# Mutating a nanobody against a Phenylobacterium response regulator

The target was a two-component system response regulator from Phenylobacterium, or possibly one domain of it. The site considered here spanned helical segments, their adjoining loops and the target's N-terminal stretch.

Target sequence: MVPLSRELVVLVIDDNVGMRSIMTAVLRALGFSEIRLADDAIEAQKIIPHVKPDLIITDLKMPILDGVTFVRNLRADESNPFSEVPIIVATGHTEEKHVKACIAAGVDQFLAKPITGRALAERITRALSPDRQFVRVGDYNGPHRPMGRNYPSADVE

Starting nanobody (VHH), 126 residues: QVQLQESGGGLVQAGGSLRLSCAASGSIDLIILMGWYRQAPGKEREFVAGIRLGVITKYADSVKGRFTISRDNAKNTVYLQMNSLKPEDTAVYYCAVNVFNGEVVSPIDEGSYNYWGQGTQVTVSS

A model of the two together, with the target as the first chain:
């Protein structure tokens, strides 16, 4: 496999200034140098074609357009060359209903706040795994989730 | 503490192949970077290849397409497969790692690697 020769671009979407600063610091400690920021999903949608992200880390609860809707819209837009980019949701809202909604929208990984370097590293490693396969089956657009994993698959039944 | 043990160096004819290994042992929490540097006689030590988070690879221009870095996560071992070797690849090859400590990491900056191996000699003859 030919390895990536350029710096990976990480887009961080969070309406909290302090959280964007914390995420930037932790990402730099994990060796990421190309970090781009958006303070809401509307701004993120506008800048994605220009920043060309390799990874998106987004908050769940945001004003105007929440993280679930943002991800679903991105995943559904097949003409968007970034529609399949790995996505991590970083949230303090870890109730099962929120997790299920994110899975259905096509989120790759979840990260509970408060974040740690270890937890972020683990989620990025899984999101960027060469074993990741993107699928479009029925209304589901997102990473393939084999049966028996932590997240239910998008089966008909 | 972390100890690094390199192996796989030696003498090889030009055009040949070698595979270097580096095993990390000790009190290992989270390895951010594993990489290879080399130093030829009379030259400064230079970056060869690195792997971040076990999945993100970077190569020096002089070795792209000929060298492949990989990591065995179960063994905390990094490998450097060196194909199509040239006499200018002759050097002492050093394994280096960054174990997470919260400070800013730059993959090509020697200062970001906090543990280094003792080096293994690779000699490529004409």
């Amino acid at each position: 496999m030919v390895p990536l020769s350029r710096e990976l671009v990480v887009l961080v979407i969070d309406d909290n200034v302090g959280m964007r600063s914390i995420m930037t610091a932790v990402l730099r400690a994990l060796g990421f140098s190309e970090i781009r920021l958006a303070d809401d999903a509307i701004e993120a949608q506008k800048i994605i074609p220009h920043v060309k992200p390799d990874l998106i880390i987004t908050d769940l609860k945001m004003p105007i357009l929440d993280g679930v809707t943002f991800v679903r819209n991105l995943r559904a837009d097949e003409s968007n060359p970034f529609s399949e980019v790995p996505i991590i949701v970083a949230t303090g809202h870890t109730e099962e209903k929120h997790v299920k909604a994110c899975i259905a929208a096509g989120v790759d990984q979840f990260l509970a706040k408060p974040i740690t370097g270890r937890a972020l590293a683990e989620r990025i490693t899984r999101a960027l795994s060469p074993d990741r396969q993107f699928v479009r089956v029925g209304d589901y657009n997102g990473p393939h989730r084999p049966m028996g994993r932590n997240y239910p698959s998008a089966d008909v039944e | 503490q972390v100890q690094l043990q390199e192996s796989g160096g030696g003498l090889v004819q030009a055009g040949g192949s070698l595979r270097l290994s580096c095993a990390a042992s000790g009190s290992i929490d989270l390895i951010i970077l594993m990489g290879w540097y080399r130093q030829a006689p009379g030259k400064e030590r230079e970056f060869v290849a690195g792997i971040r988070l076990g999945v993100i690879t970077k190569y020096a221009d002089s070795v792209k397409g000929r060298f492949t870095i990989s990591r065995d996560n179960a063994k905390n071992t990094v490998y450097l497969q060196m194909n199509s070797l040239k006499p200018e690849d002759t050097a002492v090859y050093y394994c280096a790692v960054n174990v997470f400590n919260g400070e800013v990491v730059s993959p090509i900056d020697e200062g970001s690697y906090n543990y280094w191996g003792q080096g293994t000699q690779v000699t490529v003859s004409s």

All structures and binding outcomes were computational estimates, and none was measured. Residues are numbered sequentially along each chain, not by an antibody convention. The starting nanobody, which served as the first running best, could not be placed reliably on the target.

## Phenylalanine in place of Ile32

The first candidate, with phenylalanine in place of Ile32 in the binder's CDR1 loop, was predicted to bind more weakly than the running best. The mutation exchanged a branched aliphatic side chain for an aromatic ring, but neither version docked convincingly enough to explain the loss.

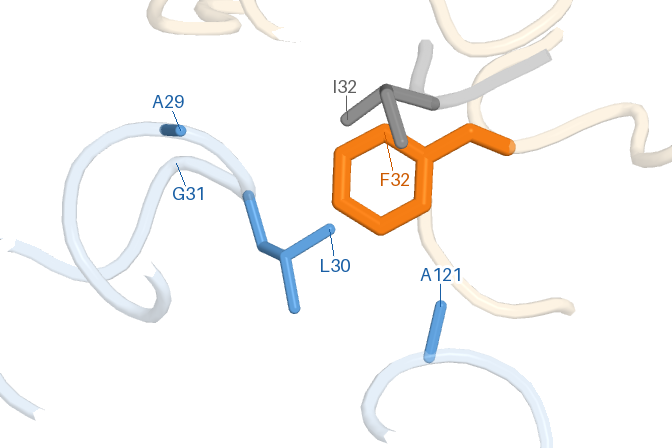
Phenylalanine (orange) in place of binder Ile32 (gray), with target Ala29, Leu30, Gly31 and Ala121 (blue). Each close-up shows one of several predicted models, with close polar atoms joined by dashes; only those that persist from model to model count as bonds in the text.

## Leucine in place of Val55

After leucine was put in place of Val55 in CDR2, predicted affinity was about the same, so valine stayed. The slightly longer hydrophobic side chain left the binder's placement unresolved.

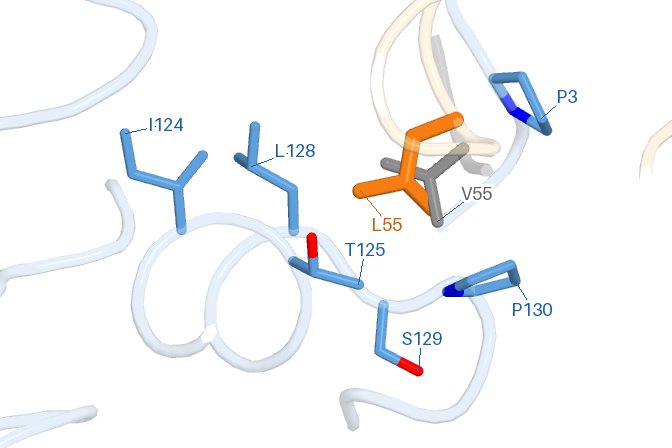
Leucine in place of binder Val55, with target Pro3, Ile124, Thr125 and Leu128.

## Lysine in place of Arg52

Once lysine stood in place of Arg52 in CDR2, the modelled interaction was undermined. Lysine kept the positive charge but offered fewer hydrogen-bond donors; without a dependable pose, the cause remained unclear.

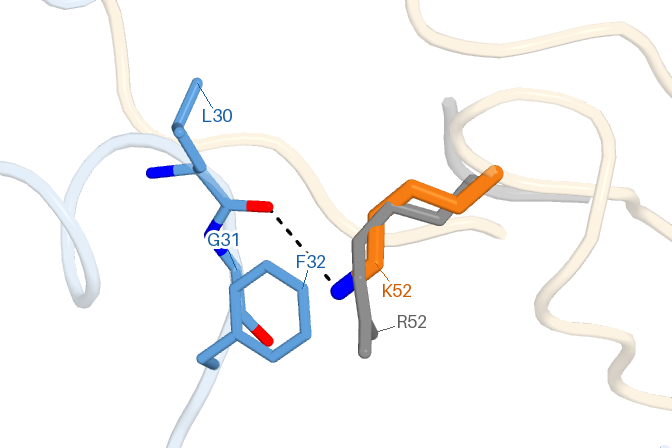
Lysine in place of binder Arg52, with target Leu30, Gly31 and Phe32.

## Aspartate in place of Leu30

A candidate with aspartate in place of the binder's Leu30, in CDR1, was expected to bind about as strongly as the running best. Trading a hydrophobic side chain for a negative charge did not settle the docking, and leucine was retained.

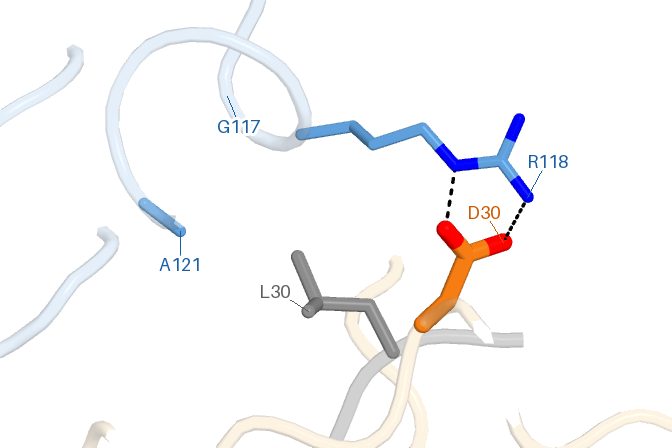
Aspartate in place of binder Leu30, with target Gly117, Arg118 and Ala121.

## Tyrosine in place of Ile32

With tyrosine in place of Ile32 in CDR1, computed affinity was lower. Both aromatic replacements had now fared poorly, suggesting that a bulky ring was unwelcome here, although no trustworthy contacts were available to confirm it.

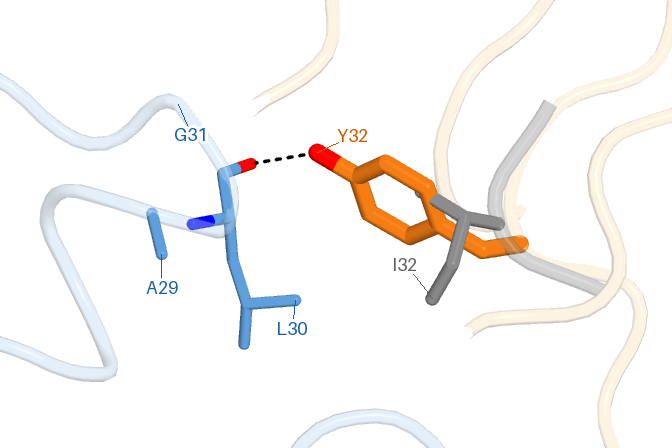
Tyrosine in place of binder Ile32, with the old binder overlaid on the new pose beside target Ala29, Leu30 and Gly31.

## Tyrosine in place of Ile56

Putting tyrosine in place of Ile56 in CDR2 weakened the predicted interaction. Its extra bulk or polar hydroxyl may have been responsible, but the binder's orientation was too uncertain to tell.

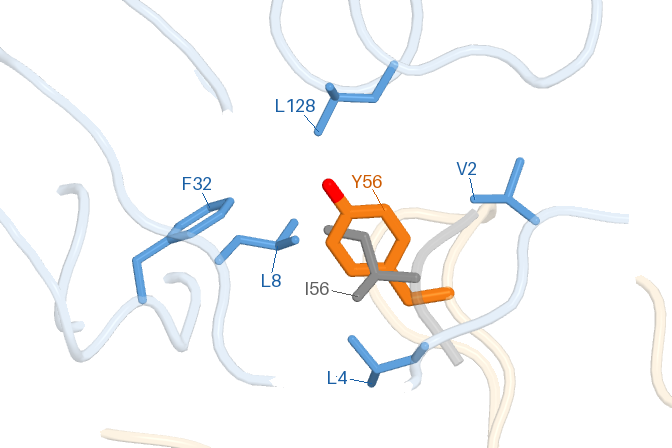
Tyrosine in place of binder Ile56, with target Leu4, Leu8, Phe32 and Leu128.

## Arginine in place of Tyr59

The candidate carrying arginine in place of Tyr59 in CDR2 was predicted to bind roughly as well as the running best. Replacing the ring with a flexible, charged side chain produced no clear binding mode, and the mutation was not kept.

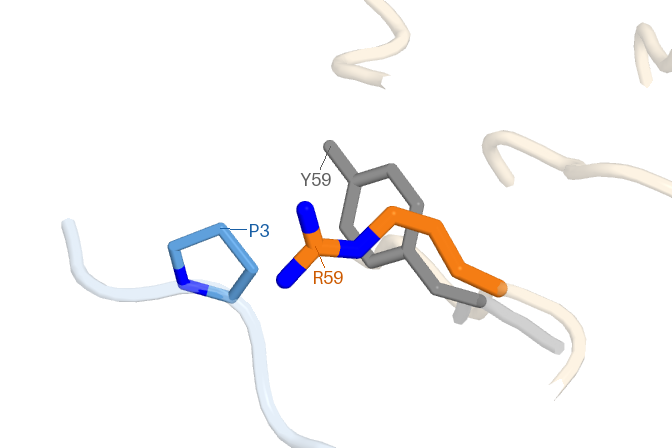
Arginine in place of binder Tyr59, with target Pro3.

## Arginine in place of Leu30

After arginine went in place of the binder's Leu30, expected affinity was lower. This CDR1 position had tolerated aspartate, so length or positive charge may have mattered more than lost hydrophobicity. The complex was again too uncertain to check this.

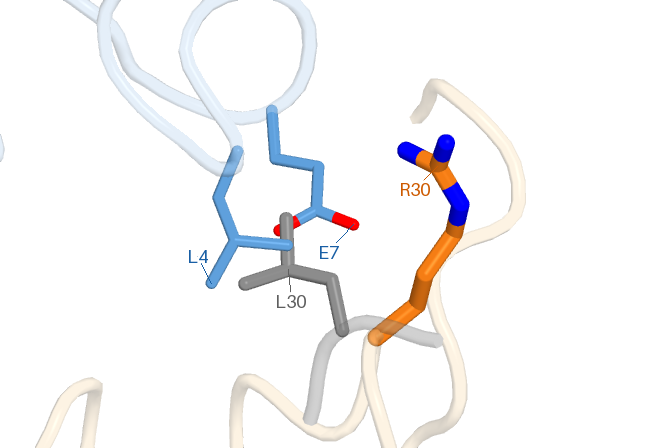
Arginine in place of binder Leu30, with the old binder overlaid on the new pose beside target Leu4 and Glu7.

## Alanine in place of Phe100

Once alanine was in place of Phe100 in CDR3, the computed interaction was weakened. Cutting the side chain back to a methyl group may have removed useful packing surface, though neither version had a credible pose.

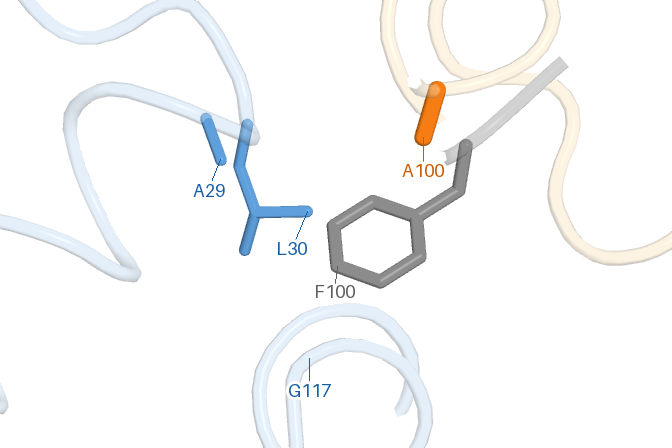
Alanine in place of binder Phe100, with target Ala29, Leu30 and Gly117.

## Proline in place of Arg52

A candidate with proline in place of Arg52 in CDR2 was modelled as binding more weakly than the running best. Proline restricts the backbone and lacks an amide hydrogen, which could have disturbed the loop. Its contacts could not be assigned.

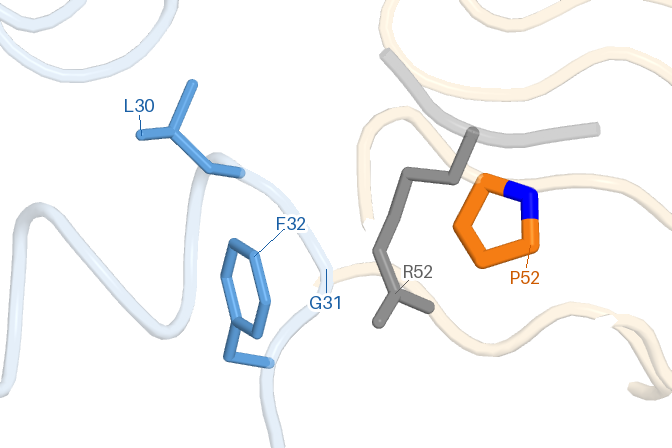
Proline in place of binder Arg52, with target Leu30, Gly31 and Phe32.

## Threonine in place of Leu53

With threonine in place of Leu53 in CDR2, predicted affinity fell. The smaller, more polar residue offered less hydrophobic surface, a possible reason, though docking remained ambiguous. The starting nanobody was still the running best.

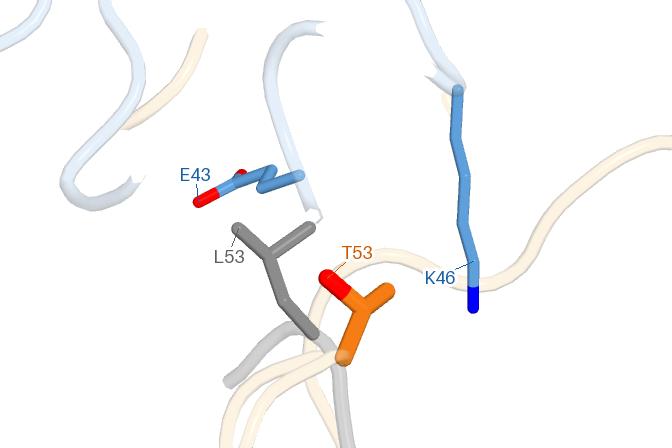
Threonine in place of binder Leu53, with the old binder overlaid on the new pose beside target Glu43 and Lys46.

## Phenylalanine in place of Leu53

Once phenylalanine stood in place of the binder's Leu53, the predicted interaction was strengthened, and this candidate became the running best. Where leucine had given no reliable placement, the binder now adopted a defined pose, with the ring nestled against target Leu30, Phe32, Ala121, Ile124 and Thr125.

Those residues formed a largely hydrophobic patch. A broad aromatic side chain probably filled it better than leucine, an interpretation that also fitted the loss with small, polar threonine.

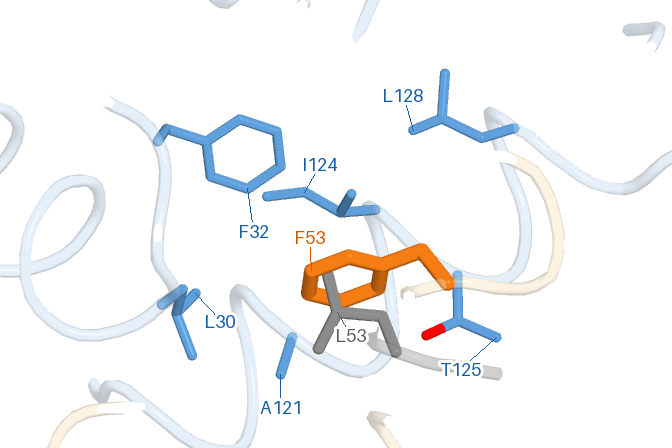
Phenylalanine in place of binder Leu53, with target Leu30, Phe32, Ala121, Ile124 and Thr125.

## Tyrosine in place of Phe100

The candidate with tyrosine in place of Phe100 in CDR3 was predicted to bind more strongly than the running best, and was carried forward. Phenylalanine had rested against target Leu30, Gly117 and Arg118. Tyrosine preserved that packing and added a hydrogen bond to the backbone of Arg118.

The hydroxyl thus seemed to supply a polar anchor without sacrificing the ring, whose value the earlier alanine mutation had suggested.

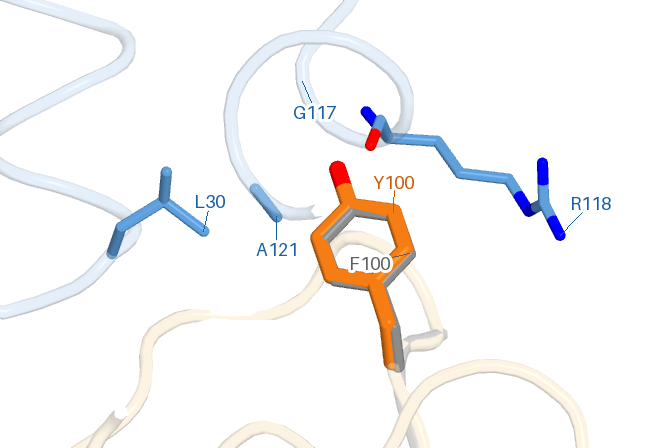
Tyrosine in place of binder Phe100, with target Leu30, Gly117, Arg118 and Ala121.

## Arginine in place of Pro107

After arginine was put in place of Pro107 in CDR3, computed affinity was far lower, so proline stayed. Neither residue touched the target consistently. Elsewhere, binder Val104 gained contact with target Ala29, while binder Ile56 lost its packing against target Phe32.

These changes did not readily explain so large a drop. Proline's rigidity may have held CDR3 in a shape that supported the wider interface.

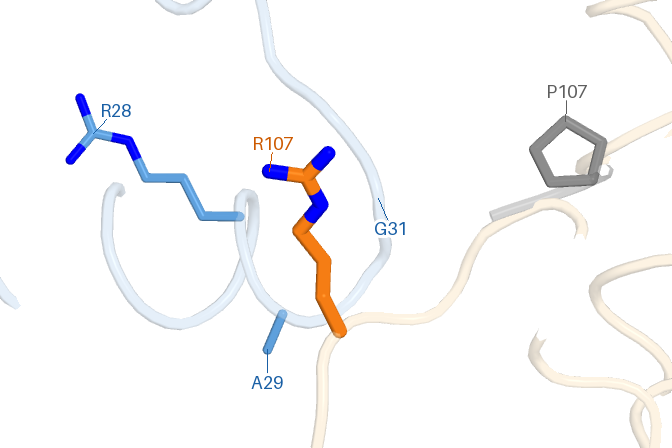
Arginine in place of binder Pro107, with the old binder overlaid on the new pose beside target Arg28, Ala29 and Gly31.

## Leucine in place of Arg52

Once leucine was in place of Arg52 in CDR2, the modelled interaction was greatly strengthened, making this the running best. Arginine had lain against target Gly31 and hydrogen-bonded to its backbone; leucine kept only the packing. Meanwhile, binder Lys58 gained a salt bridge with target Glu7, and binder Val104 met target Ala29.

A compact, uncharged side chain may have let the surrounding loops settle more favorably, outweighing the lost hydrogen bond. Lysine had kept the charge and proline had constrained the backbone, which fitted this reading, although both were tried in the starting nanobody.

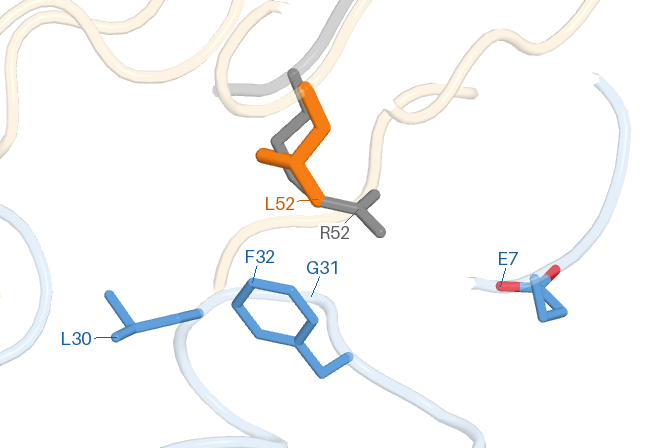
Leucine in place of binder Arg52, with target Glu7, Leu30, Gly31 and Phe32.

## Leucine in place of Phe53

A candidate with leucine back in place of the binder's Phe53 was predicted to bind far more weakly than the running best, and was discarded. Leucine still reached target Phe32 and Ile124, but no longer Leu30, Ala121 or Thr125, and the pose shifted.

Binder Tyr100 lost both its hydrogen bond and its packing with target Arg118. In CDR1, binder Leu30 moved from target Glu122 to Arg118, the backbone of binder Asp29 hydrogen-bonded to that arginine, and binder Ile32 met target Leu30. These new contacts evidently did not compensate, suggesting that the phenylalanine ring had positioned the interface as well as filling its own patch.

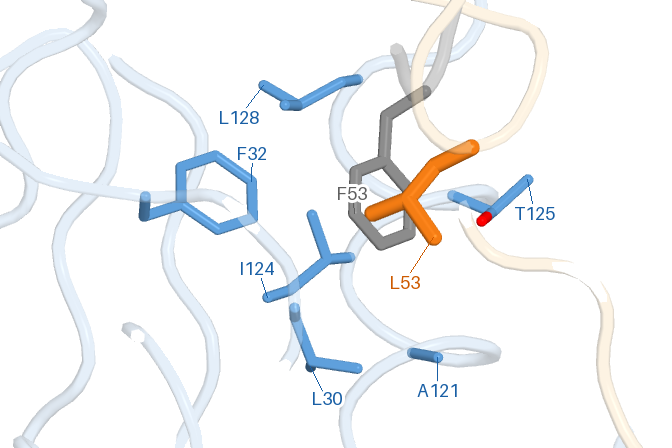
Leucine in place of binder Phe53, with target Leu30, Phe32, Ala121, Ile124 and Thr125.

## Leu52, Phe53 and Tyr100 together

The overall best design carried leucine in place of Arg52, phenylalanine in place of Leu53 and tyrosine in place of Phe100. It had a confidently modelled interface and was predicted to bind far more strongly than the starting nanobody.

Final sequence: QVQLQESGGGLVQAGGSLRLSCAASGSIDLIILMGWYRQAPGKEREFVAGILFGVITKYADSVKGRFTISRDNAKNTVYLQMNSLKPEDTAVYYCAVNVYNGEVVSPIDEGSYNYWGQGTQVTVSS

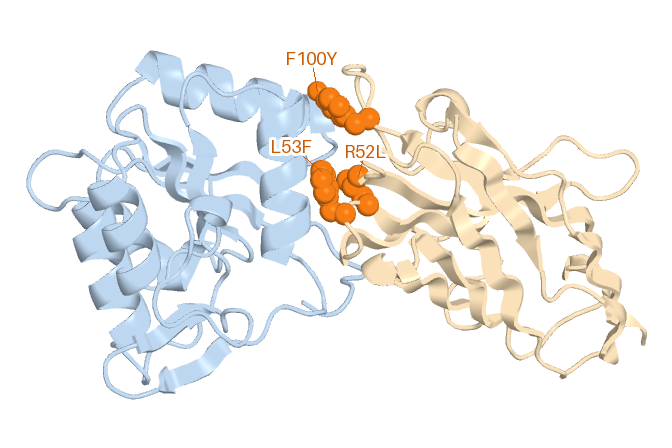
The whole final complex, with the target pale blue, the binder pale orange and the side chains that differ from the start as orange spheres.

## What the predictions favored for this target

The predictions favored an aromatic ring at binder position 53, against the hydrophobic patch around target Leu30, Phe32 and Ile124. They also favored a compact aliphatic residue at 52, beside target Gly31, and a hydroxyl-bearing ring at 100, within reach of the target's Arg118 backbone.

Unchanged residues supported this core. Binder Ile51, Val55 and Ile56 supplied hydrophobic contacts along the target's N-terminal stretch. Backbone hydrogen bonds joined binder Val55 and Thr57 to target Leu4, and binder Val105 to target Ala29. Salt bridges paired binder Asp29 with target Arg118 and binder Lys58 with target Glu7, though neither was tested separately.

The predictions argued against smaller side chains at binder position 53, positive charge or proline at 52, and arginine in place of Pro107. Less certainly, because the poses were unresolved, they also disfavored aromatic rings at 32, tyrosine at 56, arginine at 30 and alanine at 100.